The surface that this antibody covers is a patch of helices, strands and connecting loops on an HPr family phosphocarrier protein from Bacillus mesophilus. The sequence shown may be one domain of that protein.

Target: MKSGRINAKDMVTIVQTANNFKSSIVLHVENKIVDVKSFLGLTVSLLSKSSPYKLEVHGDDEEVAKKEMKEAFKEYGIEVEV

Starting antibody Fv: VH: QVQLVQSGAEVKKPGSSVKVSCKASGGTFRDNYVSWVRQAPGQGLEWMGWIVPTLNMPNYAQKFQGRVIITADESSNTAYMELNSLKSEDTAVYYCAKRNFGIYYDSDGNPEYEPPIWGQGTMVTVSS VL: DIVLTQTPLSLPVSLGDQASISCRSSQSLSKRYGNTKLHWYLQKPGQSPKLLIYKVSNRASGVPDRFSGSGSGTDFTLKISRVEAEDLGVYFCSQETILAEYTFGAGTKLELK

The predicted pose of the binder on its target:
Amino acid sequence: MKSGRINAKDMVTIVQTANNFKSSIVLHVENKIVDVKSFLGLTVSLLSKSSPYKLEVHGDDEEVAKKEMKEAFKEYGIEVEV
Amino acid sequence: QVQLVQSGAEVKKPGSSVKVSCKASGGTFRDNYVSWVRQAPGQGLEWMGWIVPTLNMPNYAQKFQGRVIITADESSNTAYMELNSLKSEDTAVYYCAKRNFGIYYDSDGNPEYEPPIWGQGTMVTVSS
Amino acid sequence: DIVLTQTPLSLPVSLGDQASISCRSSQSLSKRYGNTKLHWYLQKPGQSPKLLIYKVSNRASGVPDRFSGSGSGTDFTLKISRVEAEDLGVYFCSQETILAEYTFGAGTKLELK
Repeated sequence: MKSGRINAKDMVTIVQTANNFKSSIVLHVENKIVDVKSFLGLTVSLLSKSSPYKLEVHGDDEEVAKKEMKEAFKEYGIEVEV
Repeated sequence: QVQLVQSGAEVKKPGSSVKVSCKASGGTFRDNYVSWVRQAPGQGLEWMGWIVPTLNMPNYAQKFQGRVIITADESSNTAYMELNSLKSEDTAVYYCAKRNFGIYYDSDGNPEYEPPIWGQGTMVTVSS
Repeated sequence: DIVLTQTPLSLPVSLGDQASISCRSSQSLSKRYGNTKLHWYLQKPGQSPKLLIYKVSNRASGVPDRFSGSGSGTDFTLKISRVEAEDLGVYFCSQETILAEYTFGAGTKLELK
């Protein structure tokens, strides 16, 4: 499906959501680990690399962060494993 | 070990265009972005924009929007910056710089980013 | 748009002096739970800029511990505890937005008296 193609504004929204949490939030994709709080790393991961995407979250607020980040990605049609 | 090699100095007339190249040797632009920064003689640094070469996805500073075109050819590991409608104020050294957007964990478990790698600079002189 | 104001613009020193360079941002650079993306570069004559300090206080690889960075909000400082001849040049602060967009200060020239 191409109609829901994620764009730069959408990427900023995901990054901003990640920055609401104290926990570290990283995405594992292919052979790379990228900081979800970083626009460029996230953008390349989602536009040029293939699933699976694995989200790794560690910190005091990790349970809330996992839930909200999974929902934030899903809003743009992106499935992440937690 | 990765080096960025830029094209040679250019002298241009007002109203013309210039295209500066930036080639990676000893590595690739995969998982990298390339920024373009200029420096007028005796002046500070001015960011012009970046490109993500694997996506051919540029982003431009507002000041240069409409005058700058940043492109990349991933197959040749070369990025380009084209500046149109040149004015004497565009006289500057133009730098490319690249940075990896991935993280890695060092032997102590700390997250690290690679420092940026800069090209040698390209002098562009705009004069009548 | 964020403006970075460096002071002083010229800093004459003797070798062995302490040096202190200020960078003030027009807007707070504080982030809720992210690192402040305020960096320091040194440009020696005829060379490309070289990263010294990233994210306020972290020394880049190979940078001597006589360099230190500090600050928060709108006010940031680079200090050199004992200036050596290789430290002469122009120092720039920069800030990086969430989109990796950069703004630079005008620079501070560290030069011999």

Every structure and outcome here is a computer prediction, with nothing measured. Binder residues are labelled VH or VL, and unlabelled residues belong to the target. Numbering is sequential along each chain, not a standard antibody scheme. Each mutant is built on and compared with the baseline, the best design so far.

## VL I98T

Q: What happens when VL I98T puts a small polar side chain in CDR-L3?

A: Predicted binding is much weaker. VL I98 rests against V15 on a target helix, and the mutant has no reliable docking position. Threonine keeps the branched shape but is shorter and carries a hydroxyl, probably a poor match for valine.

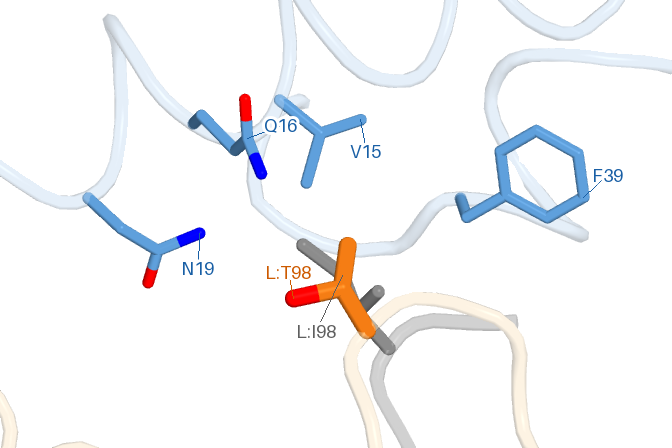
VL I98T near V15, Q16, N19 and F39, with the old side chain gray, the new one orange and target residues blue. In every panel, a dashed line is a polar contact in that particular model; some don't hold up in repeat predictions, and the text doesn't count them.

## VL Y33R

Q: How does VL Y33R, from aromatic to cationic, fare in CDR-L1?

A: It is predicted to destabilize the complex greatly. The tyrosine lies against N20, F21 and K22, whereas the arginine mutant cannot be placed with confidence. Losing the ring and bringing a positive charge near K22 could both contribute.

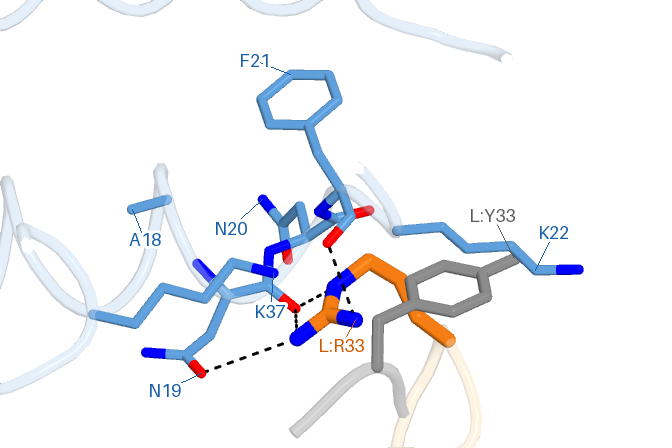
VL Y33R beside N20, F21 and K22.

## VH L55K

Q: What does a lysine do in CDR-H2, as VH L55K?

A: The predicted effect is negative. VH L55 nestles against V44, L47 and S48, and with lysine the binding geometry becomes uncertain. This largely nonpolar stretch of helix presumably offers a charge little in return for shedding water.

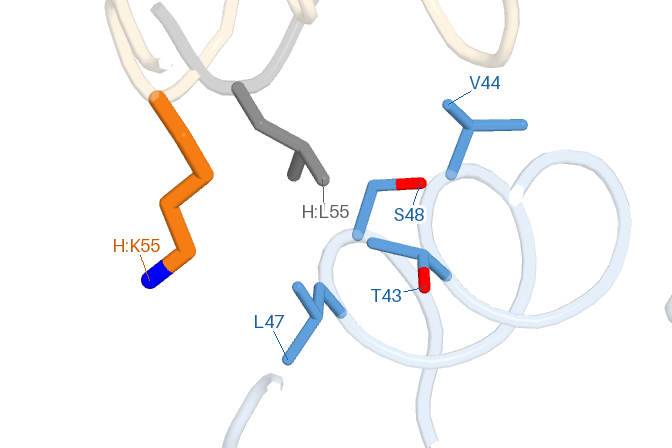
VH L55K with T43, V44, L47 and S48.

## VH W50E/F101S

Q: What follows when VH W50E/F101S trades aromatics in CDR-H2 and CDR-H3 for polar residues?

A: The pair is predicted to be very harmful. Both rings touch L40, and VH F101 also covers G41 and V44. No dependable pose remains, plausibly because L40 loses its hydrophobic cover, though the swaps cannot be judged separately.

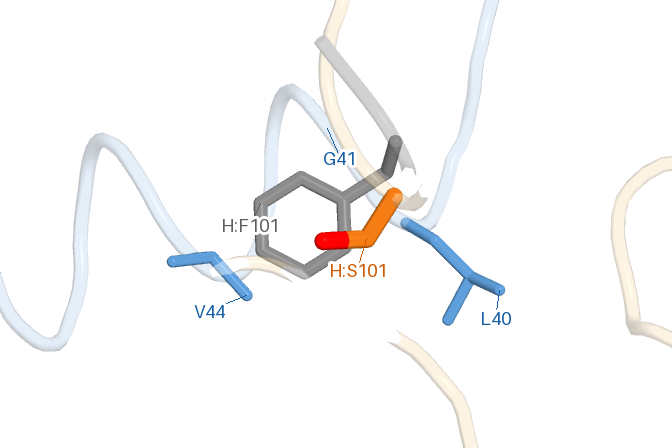
VH F101S near L40, G41 and V44, with the mutant laid onto the earlier pose.

## VH V52W with VL L99N

Q: How do VH V52W in CDR-H2 and VL L99N in CDR-L3 work together?

A: Predicted binding falls sharply. VH V52 only grazes L40 and V44, while VL L99 leans on F39. The mutant's placement is unresolved. Tryptophan may crowd the helix, asparagine may be too polar for F39, or both.

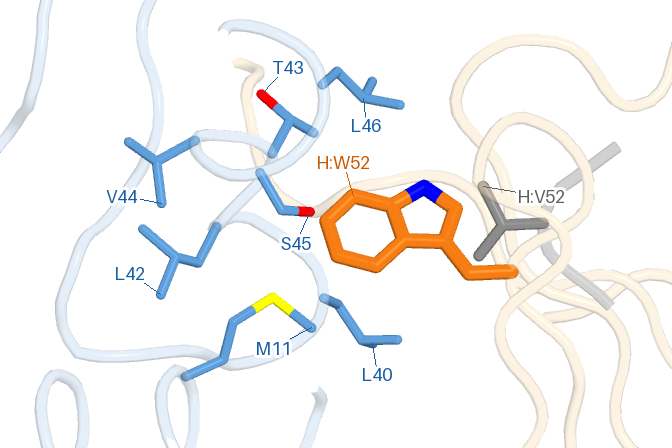
VH V52W near L40, T43 and V44.

## VH L55W with VL L99Y

Q: What if leucines become aromatics, through VH L55W and VL L99Y?

A: The predicted effect is strongly negative. The leucines meet V44, L47 and S48 on the VH side and F39 on the VL side, and the mutant finds no convincing fit. Either ring may be too bulky for its site.

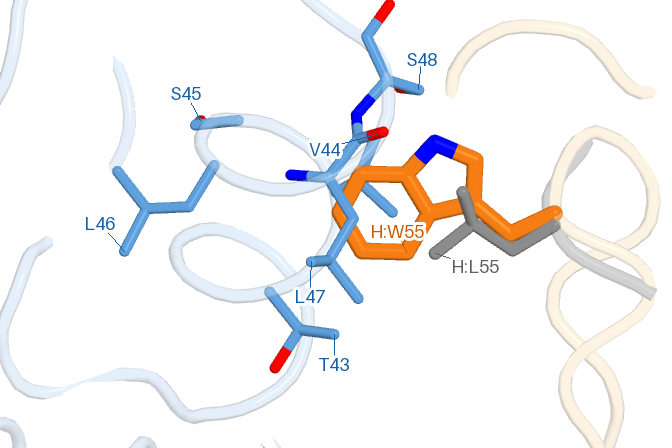
VH L55W near V44, L47 and S48, with the mutant laid onto the earlier pose.

## VH T54F

Q: What comes of enlarging a CDR-H2 residue with VH T54F?

A: The swap is predicted to be harmful. Threonine just brushes V44 and S48, and phenylalanine leaves the docking in doubt. A light contact need not mean there is room for a ring.

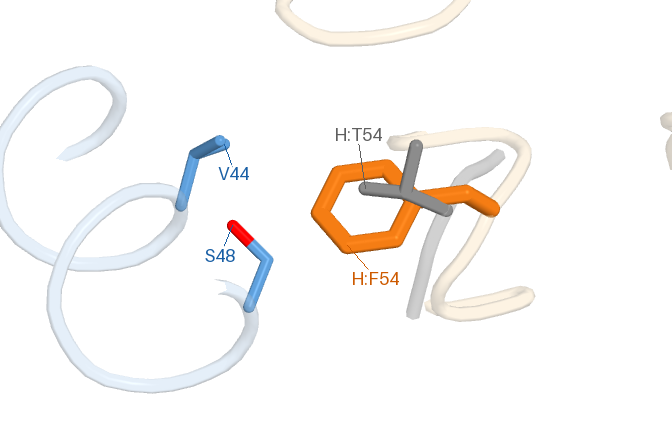
VH T54F beside V44 and S48.

## VH F101P/Y113G

Q: How does CDR-H3 respond to VH F101P/Y113G?

A: Predicted binding is weaker. Proline keeps the contact with L40 but gives up G41 and V44, and glycine loses the tyrosine's hydrogen bond to D35. The antibody shifts, bringing VH M57 against A8. VH D31 loses its packing against K32 and its salt bridge to K49, and VH I103 loses its backbone hydrogen bond to I33. Either swap could be reshaping the loop.

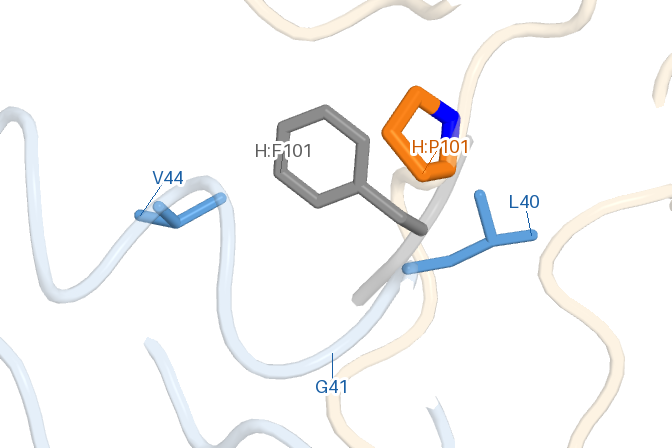
VH F101P with L40, G41 and V44.

## VL I98Y

Q: What does an aromatic residue do in CDR-L3, as VL I98Y?

A: It is predicted to destabilize the complex, though less than threonine does. Isoleucine's contact with V15 gives way to an uncertain pose. Together, the two mutants suggest that this site prefers a medium-sized aliphatic side chain.

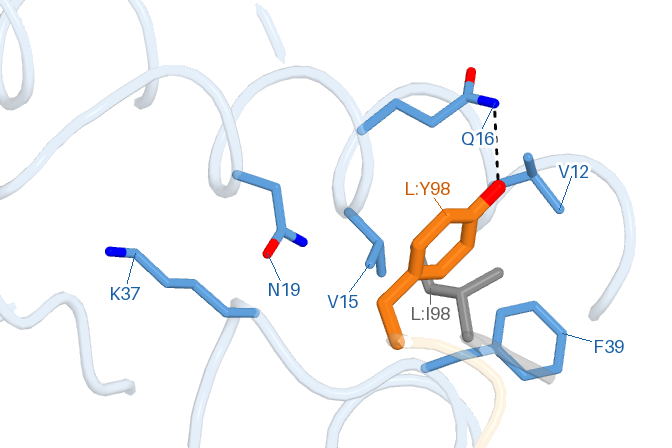
VL I98Y near V12, V15, Q16 and F39.

## VH D31G

Q: What is the result of removing a CDR-H1 side chain with VH D31G?

A: The mutant is predicted to bind far more weakly. The aspartate lies against K32 and forms salt bridges with K32 and K49, and without it no trustworthy pose emerges. Lost charge pairing is the likely cause, although glycine may also loosen the loop.

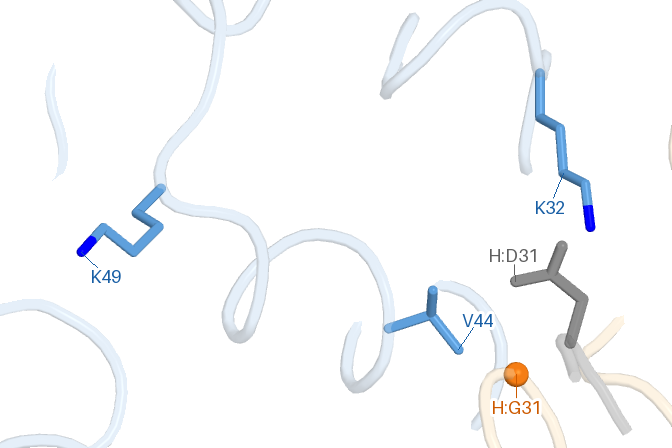
VH D31G near K32, V44 and K49.

## VH N100R with VL L99Y

Q: How does VH N100R in CDR-H3 combine with VL L99Y?

A: The combination is predicted to be severely destabilizing. VH N100 skims K32 and VL L99 touches F39, but the mutant has no well-defined placement. Arginine may repel K32. VL L99Y is also suspect after appearing in another poor pair, but neither mutant isolates it.

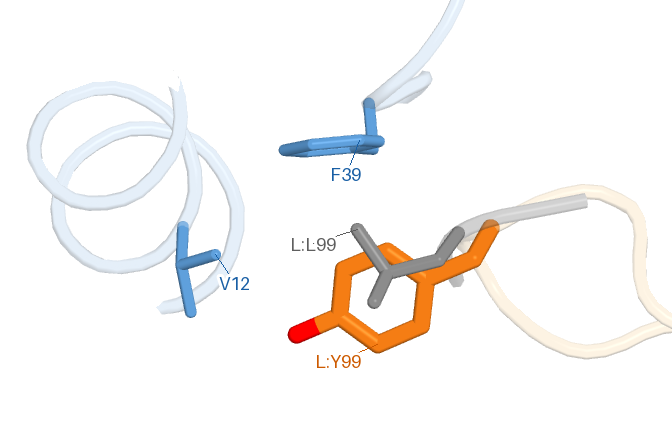
VL L99Y beside V12 and F39.

## VH F101L

Q: What happens when VH F101L exchanges a CDR-H3 ring for a branched chain?

A: Predicted binding is stronger, and this mutant becomes the baseline. Leucine keeps the contacts with L40 and V44 while dropping G41. The contacts alone do not explain the gain, though a smaller, flexible hydrophobe may fit the helix more comfortably.

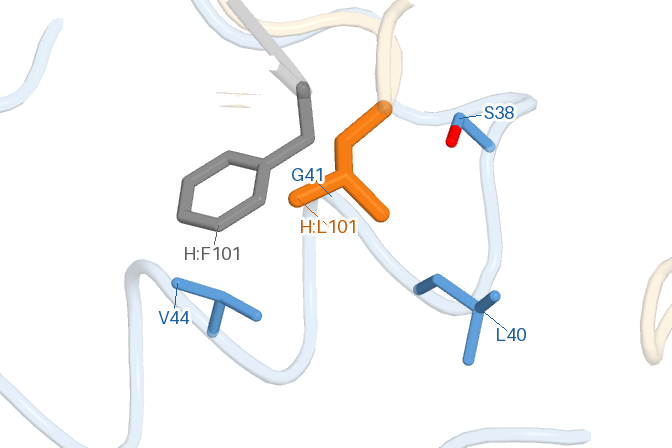
VH F101L with S38, L40, G41 and V44.

## VL L99I

Q: What does moving a side-chain branch do, in VL L99I?

A: The predicted effect is negative, so the baseline keeps leucine. Both isomers touch F39, leaving no clear explanation in the contacts.

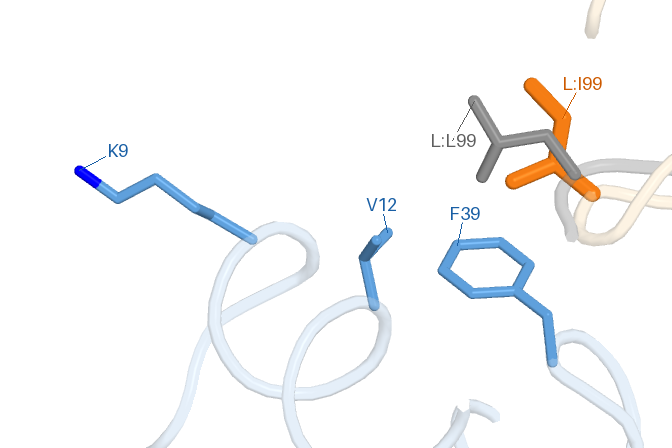
VL L99I near K9, V12 and F39.

## VH P111R with VL N35T

Q: How do VH P111R in CDR-H3 and VL N35T in CDR-L1 fare as a pair?

A: They are predicted to be harmful. Neither proline nor arginine at VH 111 touches the target consistently, and threonine loses the faint contact that VL N35 makes with N19 and K37. So small a change says little about the cause, which might lie in loop shape.

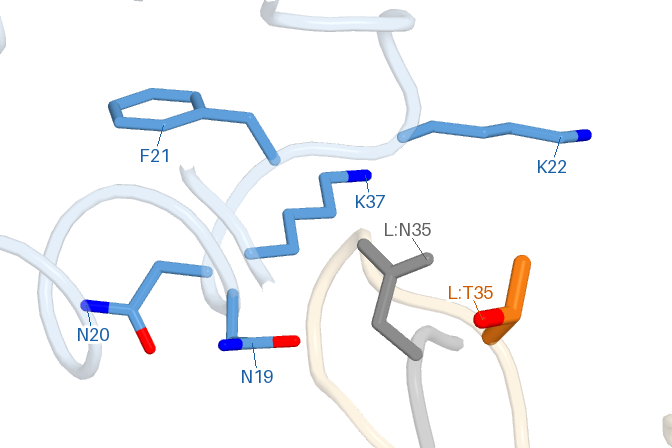
VL N35T near N19, F21 and K37.

## VH G102L

Q: What follows when VH G102L adds a side chain to CDR-H3?

A: It is predicted to stabilize the complex and joins VH F101L in the baseline. Glycine hardly reaches I33 and V34, whereas leucine lies against K32, probably along its hydrocarbon stem. VH I103 now meets V34, and VH Y105 both touches and hydrogen-bonds to H28, although VH L55 loses V44. The loop appears to sit more snugly along the target's strands.

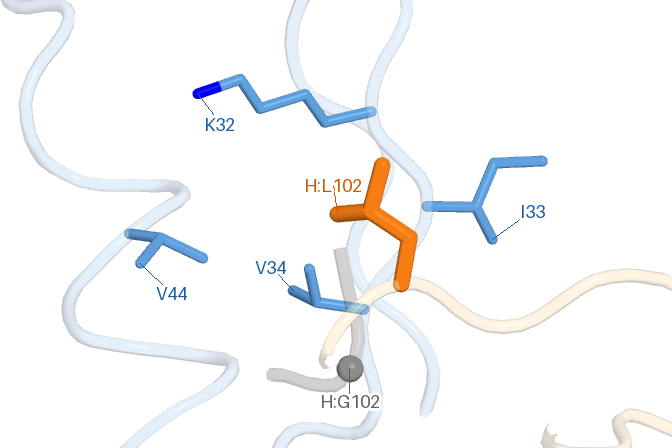
VH G102L near K32, I33 and V34, with the old binder laid onto the new pose.

## VH D31Q/L101Y

Q: What does VH D31Q/L101Y do, with an amide in CDR-H1 and a ring in CDR-H3?

A: Predicted binding is much weaker. Glutamine loses the salt bridge to K32 and only grazes that residue. Tyrosine adds G41 to the contacts with L40 and V44, and VH V52 and VH L55 close on V44. However, VH Y105 leaves H28 and VH P111 leaves V26. Both the lost charge and the restored ring echo less favorable residues seen earlier, so neither can take all the blame.

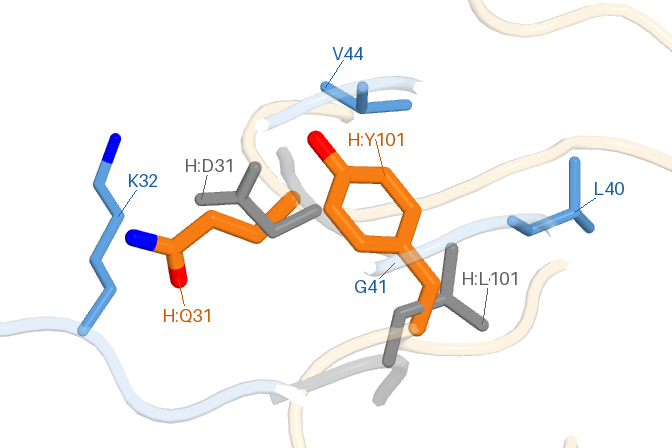
VH D31Q/L101Y with K32, L40, G41 and V44.

## VL I98L

Q: How does the isomer swap VL I98L turn out in CDR-L3?

A: It is predicted to be harmless but no real help, so the baseline stays. In this baseline isoleucine touches V15 and Q16, while leucine touches V12 and V15. VL N35 loses its hydrogen bonds to K37 and the F21 backbone, along with its packing against K37, at no evident net cost. Similar size and nonpolar character seem sufficient at VL 98.

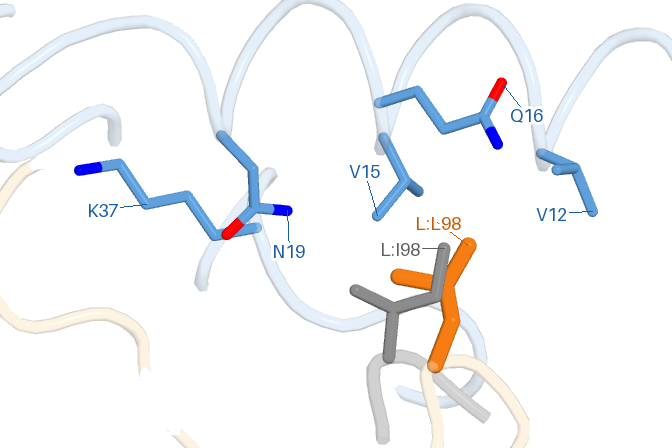
VL I98L near V12, V15 and Q16.

## VH Y105L with VL L99I

Q: What happens when VH Y105L in CDR-H3 accompanies VL L99I?

A: The pair is predicted to be helpful, and both swaps enter the baseline. VH Y105 hydrogen-bonds to H28 and E56 and lies against H28 and I33. Leucine gives up those bonds and settles on V26 and I33, while VL I99 still meets F39.

Elsewhere, VH D31 regains its salt bridge to K49, VH L55 meets S48 and VH M57 meets T43. VH D31 stops packing against K32, VH P111 leaves V26, and VL N35 loses its bond to the F21 backbone. Because VL L99I alone was unfavorable on an earlier baseline, a hydrophobic fit at VH 105 is the likelier source of the gain, but that swap is never tested alone.

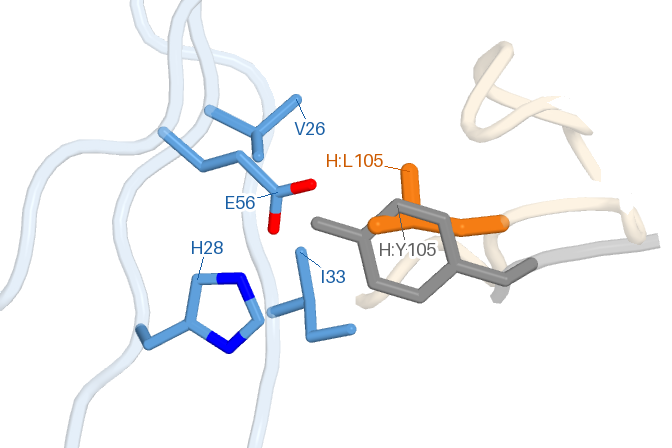
VH Y105L with V26, H28, I33 and E56.

## The resulting design

The best design carries VH F101L/G102L/Y105L and VL L99I. Its predicted binding is much stronger than that of the starting antibody, and its interface is modelled with confidence.

Final sequence: VH: QVQLVQSGAEVKKPGSSVKVSCKASGGTFRDNYVSWVRQAPGQGLEWMGWIVPTLNMPNYAQKFQGRVIITADESSNTAYMELNSLKSEDTAVYYCAKRNLLIYLDSDGNPEYEPPIWGQGTMVTVSS VL: DIVLTQTPLSLPVSLGDQASISCRSSQSLSKRYGNTKLHWYLQKPGQSPKLLIYKVSNRASGVPDRFSGSGSGTDFTLKISRVEAEDLGVYFCSQETIIAEYTFGAGTKLELK

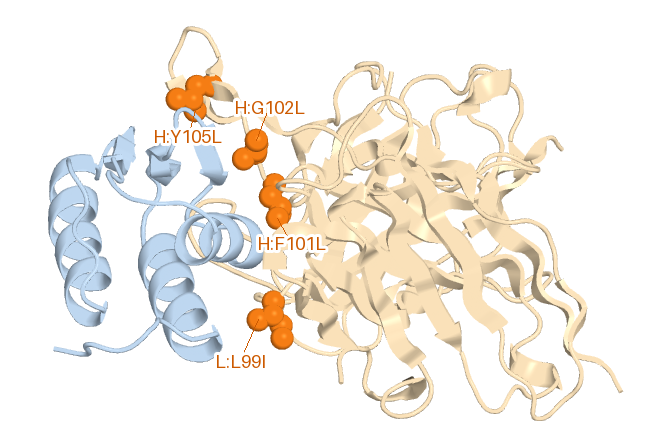
The whole final complex, with the target pale blue, the binder pale orange and side chains that differ from the start as orange spheres.

## What this target wants

The predictions favor hydrophobic cover for the helix running from F39 to S48. VH Y33, VH W50, VH L101 and VL A100 surround L40, VH L55 covers T43, V44, L47 and S48, and VL I99 joins VH W50 at F39. Leucine is preferred to phenylalanine at VH 101, while VL 99 shows no independent benefit from isoleucine. On the neighboring helix, V15 suits isoleucine or leucine at VL 98.

Along the strands, the favored CDR-H3 is aliphatic, with VH L102 against K32 and VH I103 and VH L105 against V26 and I33. The modelled interface also keeps the backbone hydrogen bond from VH I103 to I33 and the bond from VH Y113 to D35. An acid is favored at VH 31, facing K32 and K49, as is the tyrosine at VL 33, facing N20, F21 and K22.

The predictions argue against removing that acid, placing a positive charge at VH 55 or VL 33, putting threonine or tyrosine at VL 98, and adding a ring at VH 54. Paired swaps suggest, less firmly, avoiding polar residues around F39 and L40 and bulky aromatics at VH 52, VH 55 and VL 99.